A nanobody against Salmonella enterica DNA primase

The surface this nanobody covers on Salmonella enterica DNA primase combines a largely nonpolar helical face, edged with lysines, and a neighbouring loop containing proline and histidines. The structures and binding effects described here are plausible, but they are computed predictions, not measurements.

Target sequence: MTDILEIIRPHVHLERQGKNYVGLCPFHQEKTPSFTVDPSEQTFCCLGCGAHGDAGEFAKLMLMKGAGAVLNVKPSCRTEFHWSRCRSA

Starting nanobody sequence: QVQLQESGGGLVQAGGSLRLSCAASAADIDFYSMGWYRQAPGKERAAAAAAFGDDLTVAADSVKGRFTISRDNAKNTVYLQMNSLKPEDTAVYYCAAFRIPGYAVWYWGQGTQVTVSS

Folding the sequences together gives this model.
Amino acid sequence: MTDILEIIRPHVHLERQGKNYVGLCPFHQEKTPSFTVDPSEQTFCCLGCGAHGDAGEFAKLMLMKGAGAVLNVKPSCRTEFHWSRCRSA
Amino acid sequence: QVQLQESGGGLVQAGGSLRLSCAASAADIDFYSMGWYRQAPGKERAAAAAAFGDDLTVAADSVKGRFTISRDNAKNTVYLQMNSLKPEDTAVYYCAAFRIPGYAVWYWGQGTQVTVSS
């Protein structure tokens, strides 16, 4: 299967941060990078909007973004739940 | 920058099949993720399928299992194989190429009409 970094890098500018990579989330508007890619787990997680998953989920969300869908996950409604998922993953 | 031209649309009976083609020029498609979108009259543009990298493809739920995206980088062409067509698949189908860090920029073709009769 294709490396998640190869899938994501063309669409998100990533900077290495420890064992992970961080950038601005492509699925919601933000000014502080909260989109994290874990190459060892082959997952991504956005601490701002809660979008998370594997390369397939990223691809699905990017597909829907091209249709003009506003991929809003309101951070206040999901902050505690999504933080827990990102840390567990 | 990349220029896309769709072809292969037409009139087909429900249950039938069509294969759409998207010829690209001015850039190699292997630098892009490629997708197909569709717009029925009076509706917003909807997702159909996309290909990421060499072997990752995804499809919208409404067409999953019926539509398959593929690419031929040597011919710089992307395809949409559409099977088990339904009247609700009637739409203008657009090819898209996308890749840009930061703000996503989408390059679109001009569209090809697909009409599925009952």

Residues are numbered sequentially along each chain, without an antibody numbering scheme. Each design makes one replacement in the incumbent, the best nanobody so far, and is compared with it.

What does S33T, in CDR1, do? Result: The design is predicted to bind more weakly, so serine stays. Both side chains hydrogen bond to the target's H11, and threonine also presses against that residue, while the binder's W106 loses touch with the target's M62. The added methyl may crowd a position where serine already fits.

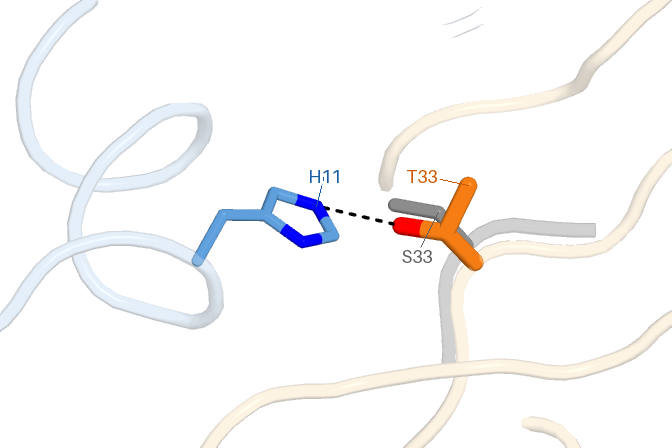
S33T is shown beside the target's H11, with the old side chain gray, the new one orange and target residues blue, as in every close-up. These views use one predicted model apiece and draw its polar contacts as dashes; a bond that most other predictions lack is treated as absent in the text.

How does L56K, in CDR2, fare? Result: Predicted binding is much weaker, and leucine is kept. Leucine rests on the target's I7, A55, G56 and A59, whereas the lysine design cannot be placed reliably on the target. This nonpolar patch probably offers a charged group nothing in return for the water it must shed.

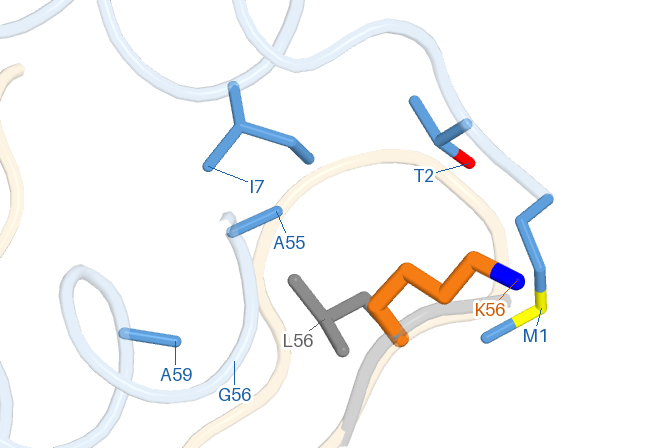
L56K is laid onto the incumbent's pose near the target's I7, A55, G56 and A59.

What about L56F at the same position? Result: This design is predicted to bind far more weakly, and L56 remains. Its position on the target is too uncertain for contacts to be described. Phenylalanine preserves the nonpolar character, so the likely difficulty is shape: a broad, rigid ring may not settle where leucine does.

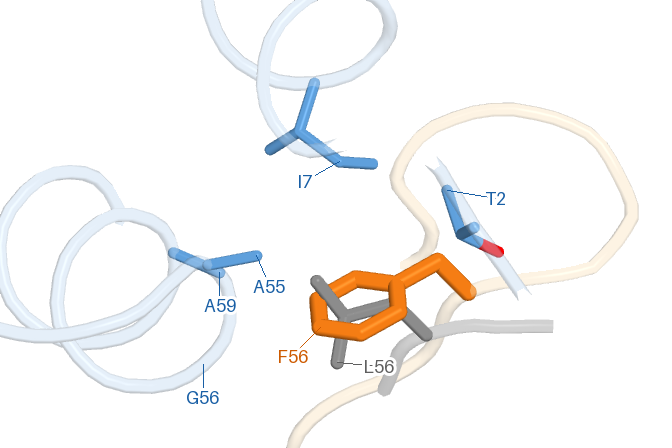
L56F is shown with the target's I7, A55, G56 and A59.

What follows from A104E, in CDR3? Result: Predicted binding is stronger, and the design becomes the incumbent. Alanine only grazes the target's K65, but glutamate lies along it and forms a salt bridge. Pairing opposite charges probably accounts for the gain, which comes even though the binder's W106 loses contact with the target's M62.

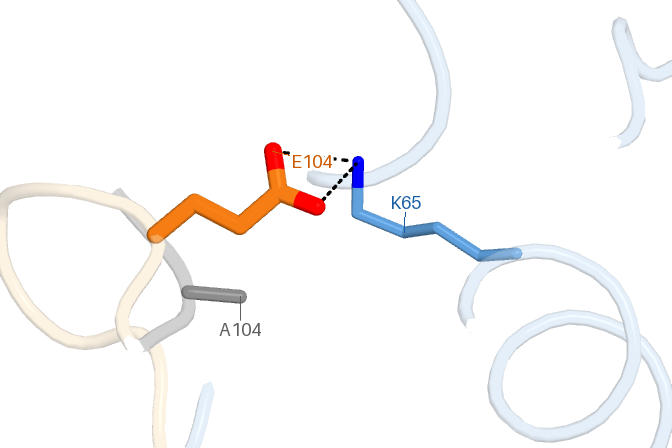
A104E is shown next to the target's K65.

Does P101R, in CDR3, make a difference? Result: Predicted binding is about the same, so the incumbent stands. Proline here only brushes the target's P10 and H11. Arginine lies against the target's H11, V12 and H13, makes a backbone-to-backbone hydrogen bond with H11 and also hydrogen bonds to H13. The cost of ordering a long, charged side chain may cancel what these contacts offer.

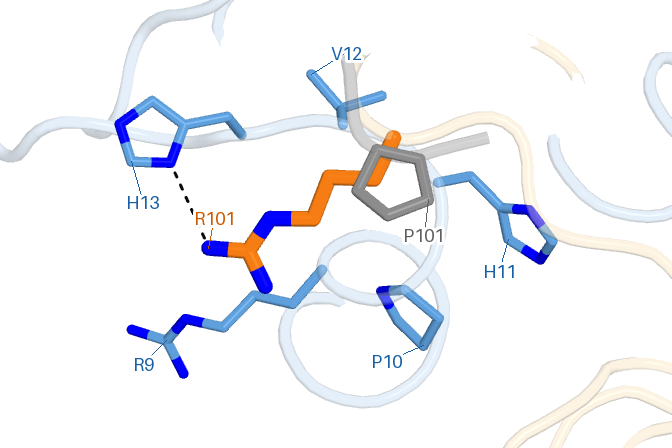
P101R is shown along the target's loop from R9 to H13.

What happens with W106L, also in CDR3? Result: The design is predicted to bind much more weakly, and tryptophan is retained. Tryptophan covers the target's K65 and G66, while leucine leaves the complex without a dependable arrangement. A flat ring suits the backbone exposed at a glycine, and leucine may be too small to do the same job.

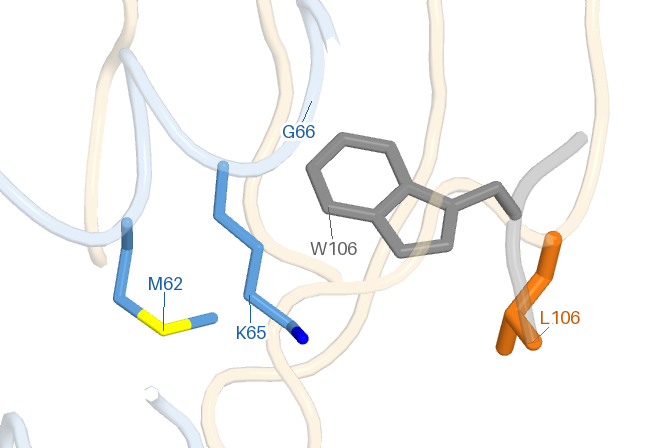
W106L is laid onto the incumbent's pose near the target's M62, K65 and G66.

And V105Q, one position earlier in that loop? Result: Predicted binding is essentially unchanged, and valine stays. Neither side chain holds a lasting contact with the target, which probably explains why exchanging a nonpolar group for a polar one matters so little.

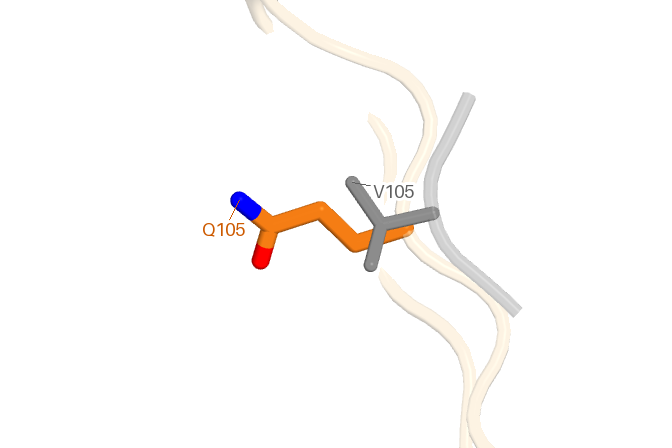
V105Q is shown with no target residue close enough to be drawn.

How does P101V compare with the incumbent? Result: It is predicted to bind more tightly and takes over, carrying E104 with it. Where proline only skims the target's loop, valine nestles against P10, H11, V12 and H13 and forms a backbone-to-backbone hydrogen bond with P10. The binder's neighbouring I100 also gains a backbone hydrogen bond to the target's H11. Removing proline frees a backbone NH, but arginine does that too, so valine's compact shape probably matters as well.

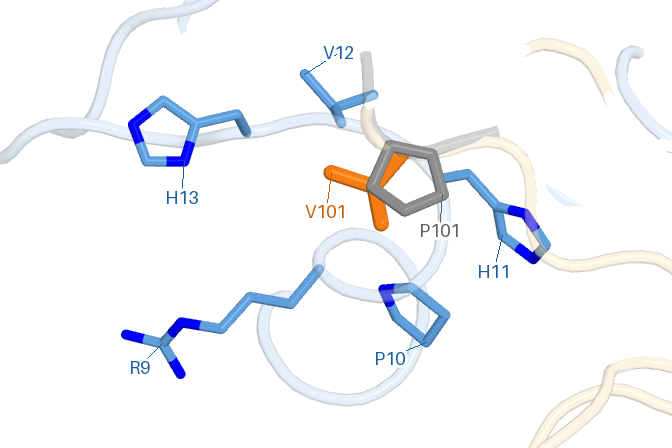
P101V is shown with the target's P10, H11, V12 and H13.

What is the effect of F98Y, in CDR3? Result: Predicted binding is far weaker, so phenylalanine remains. Either ring sits against the target's H11 and M62. With tyrosine, however, the binder's I100 loses its backbone hydrogen bond to H11 and its contacts with the target's M62 and K65. The added hydroxyl seems to disturb the seating of the adjacent part of CDR3.

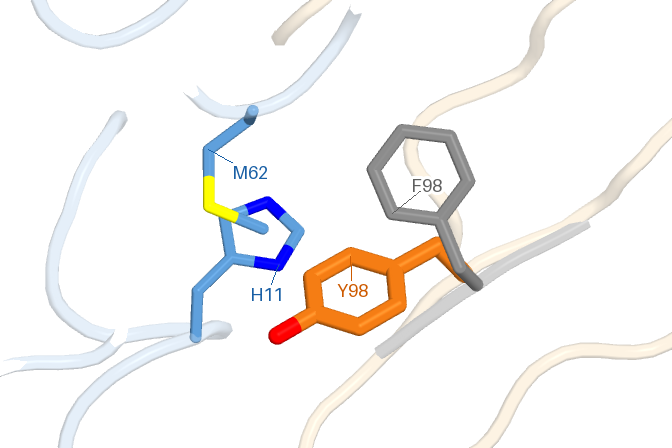
F98Y is shown with the target's H11 and M62.

How does F52Y, in CDR2, turn out? Result: The design is predicted to bind much more weakly and is set aside. Phenylalanine fits among the target's I7, H11, A59 and M62, but no trustworthy placement emerges for the tyrosine design. In such mostly nonpolar surroundings, a hydroxyl may lack both room and a suitable hydrogen-bond partner.

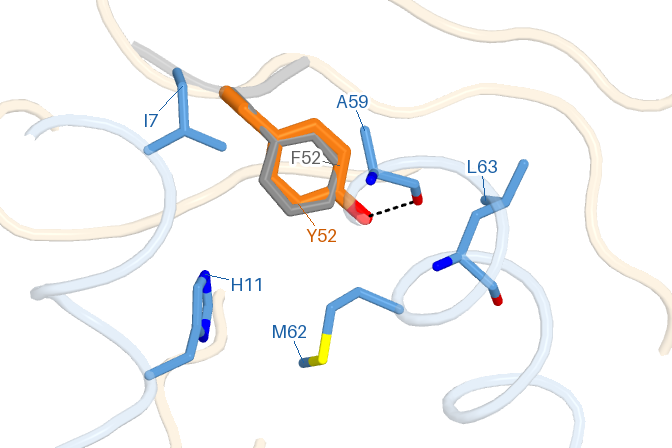
F52Y is shown among the target's I7, H11, A59, M62 and L63.

What does S33G do to CDR1's contribution? Result: Predicted binding is much weaker, and S33 is kept. Glycine cannot make serine's hydrogen bond to the target's H11 and hardly reaches that residue. In the binder's CDR3, R99 loses contact with the target's P10, and I100 loses its backbone hydrogen bonds with P10 and H11. Serine may therefore help hold the target's loop where CDR3 can meet it.

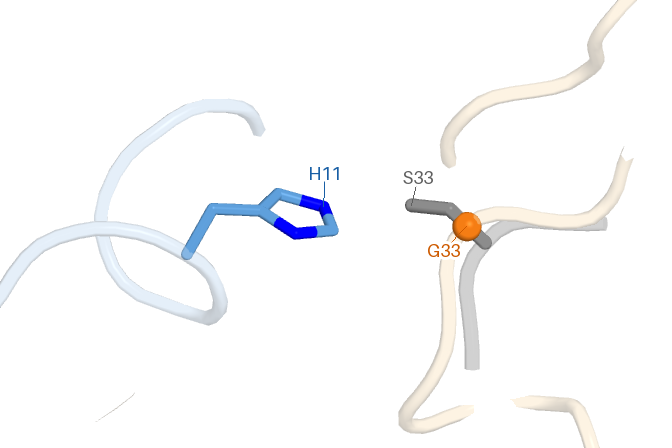
S33G is shown beside the target's H11.

Where does V58F, in CDR2, leave the design? Result: It is predicted to bind far more weakly, so valine stays. Valine sits against the target's A59 and L63, and with phenylalanine the binding arrangement becomes uncertain. The ring is probably too bulky for a position so close to the helix.

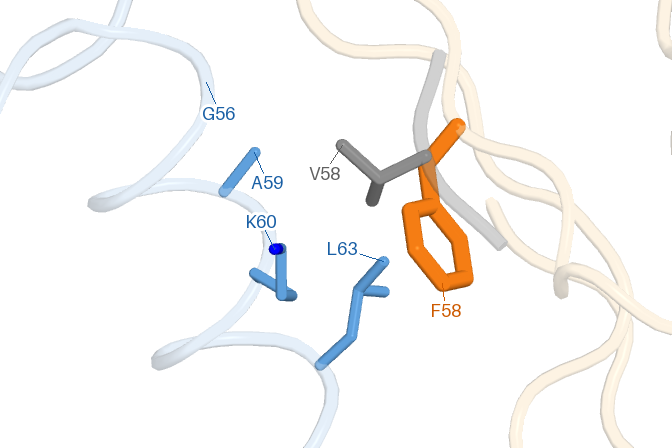
V58F is shown facing the target's G56, A59, K60 and L63.

What comes of F52L? Result: Predicted binding is much weaker, and the incumbent keeps F52. Leucine still touches the target's I7, A59 and M62 and picks up the target's F58, but it gives up H11. The binder's V101 also loses contact with the target's H13. Taken with the tyrosine design, this suggests that the site needs a ring spanning helix and loop, with no polar tip.

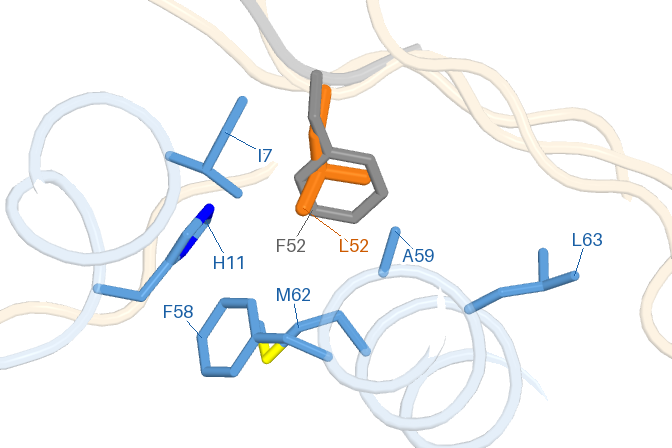
F52L is shown with the target's I7, H11, F58, A59 and M62.

How does V101I perform? Result: The design is predicted to bind more weakly, leaving valine in place. Isoleucine keeps the contacts with the target's V12 and H13 but loses those with P10 and H11, including the backbone hydrogen bond to P10. One extra carbon may be enough to shift this residue along the target's loop.

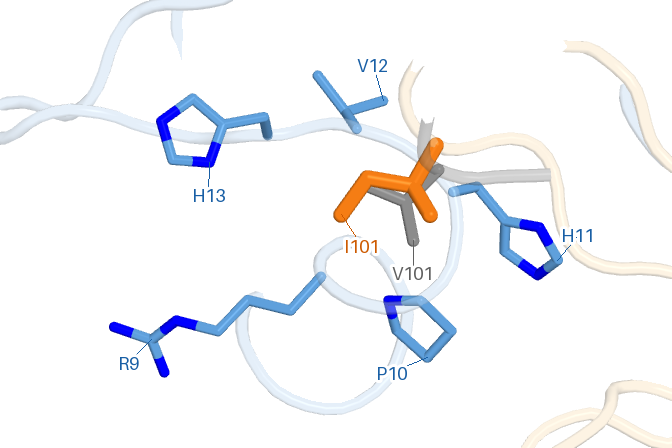
V101I is shown along the target's loop from R9 to H13.

What about V101Q? Result: Predicted binding is weaker, and V101 is retained. Glutamine lies against the target's H11, V12 and H13 and hydrogen bonds to the backbone of its R9, but valine's contact and backbone bond with P10 are gone. The binder's I100 also loses its backbone bond with P10, and the binder's D61 loses its salt bridge to the target's K60. The new hydrogen bond apparently cannot make up for these losses.

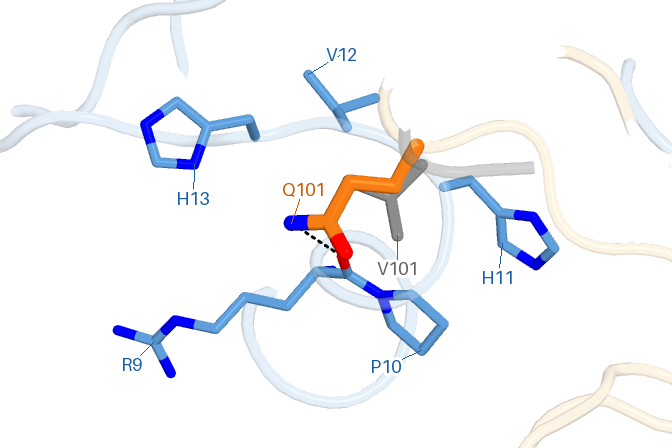
V101Q is shown with the target's R9, P10, H11, V12 and H13.

What does I100L, in CDR3, change? Result: The design is predicted to bind more tightly and becomes the incumbent. Leucine, like isoleucine, makes backbone hydrogen bonds with the target's P10 and H11 and rests against its H11, M62 and K65. The contacts therefore do not explain the gain, though moving the side-chain branch away from the backbone might ease the fit.

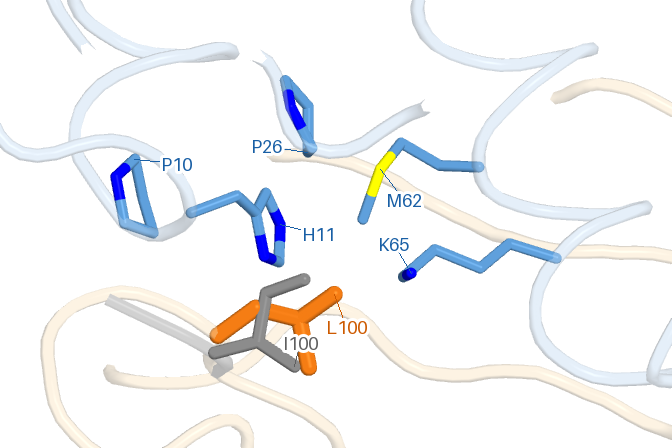
I100L is shown with the target's P10, H11, M62 and K65.

The best design overall carries I100L+P101V+A104E, all in CDR3. Its predicted binding is much stronger than the starting nanobody's, and its interface is modelled with confidence.

Final nanobody sequence: QVQLQESGGGLVQAGGSLRLSCAASAADIDFYSMGWYRQAPGKERAAAAAAFGDDLTVAADSVKGRFTISRDNAKNTVYLQMNSLKPEDTAVYYCAAFRLVGYEVWYWGQGTQVTVSS

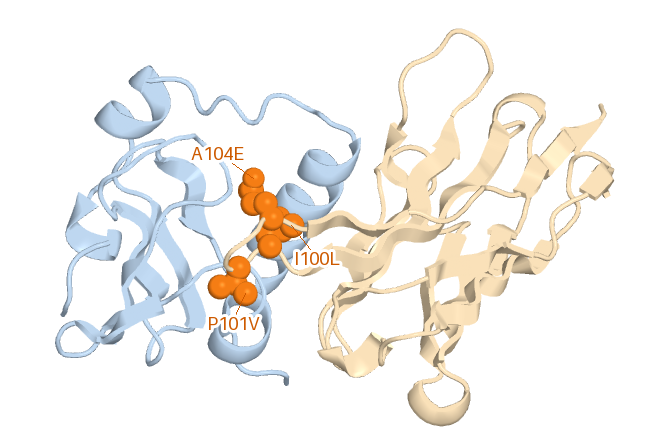
The whole final complex is shown with the target pale blue, the binder pale orange and the side chains of I100L+P101V+A104E as orange spheres.

What does this target want from a binder? On its helical face, the predictions favor closely sized nonpolar side chains: the binder's F52 reaching from the target's I7, A59 and M62 across to H11, its L56 over the patch around A55 and G56, and its V58 against A59 and L63. The binder's W106 supplies a broad ring over the target's G66. Framework residues contribute too, though none is varied here: the binder's Y37 and R45 hydrogen bond to the target's backbone at L63 and G66 respectively, and its D61 pairs with the target's K60.

At the target's loop from P10 to H13, the predictions favor backbone hydrogen bonding supported by side chains that fit. On the binder, that means serine at 33 to bond with the target's H11, phenylalanine at 98, leucine at 100 and compact valine at 101. Glutamate at binder position 104 complements the target's K65, while position 105 accepts valine or glutamine.

The predictions argue against adding hydroxyls to the binder's rings at 52 and 98, putting lysine at 56, introducing phenylalanine at 56 or 58, or shrinking the aromatics at 52 and 106 to leucine. They also disfavor threonine or glycine at 33 and the longer side chains tried at 101. Extra contacts alone do not ensure stronger predicted binding, and what the modelled surface seems to reward is matching size and shape.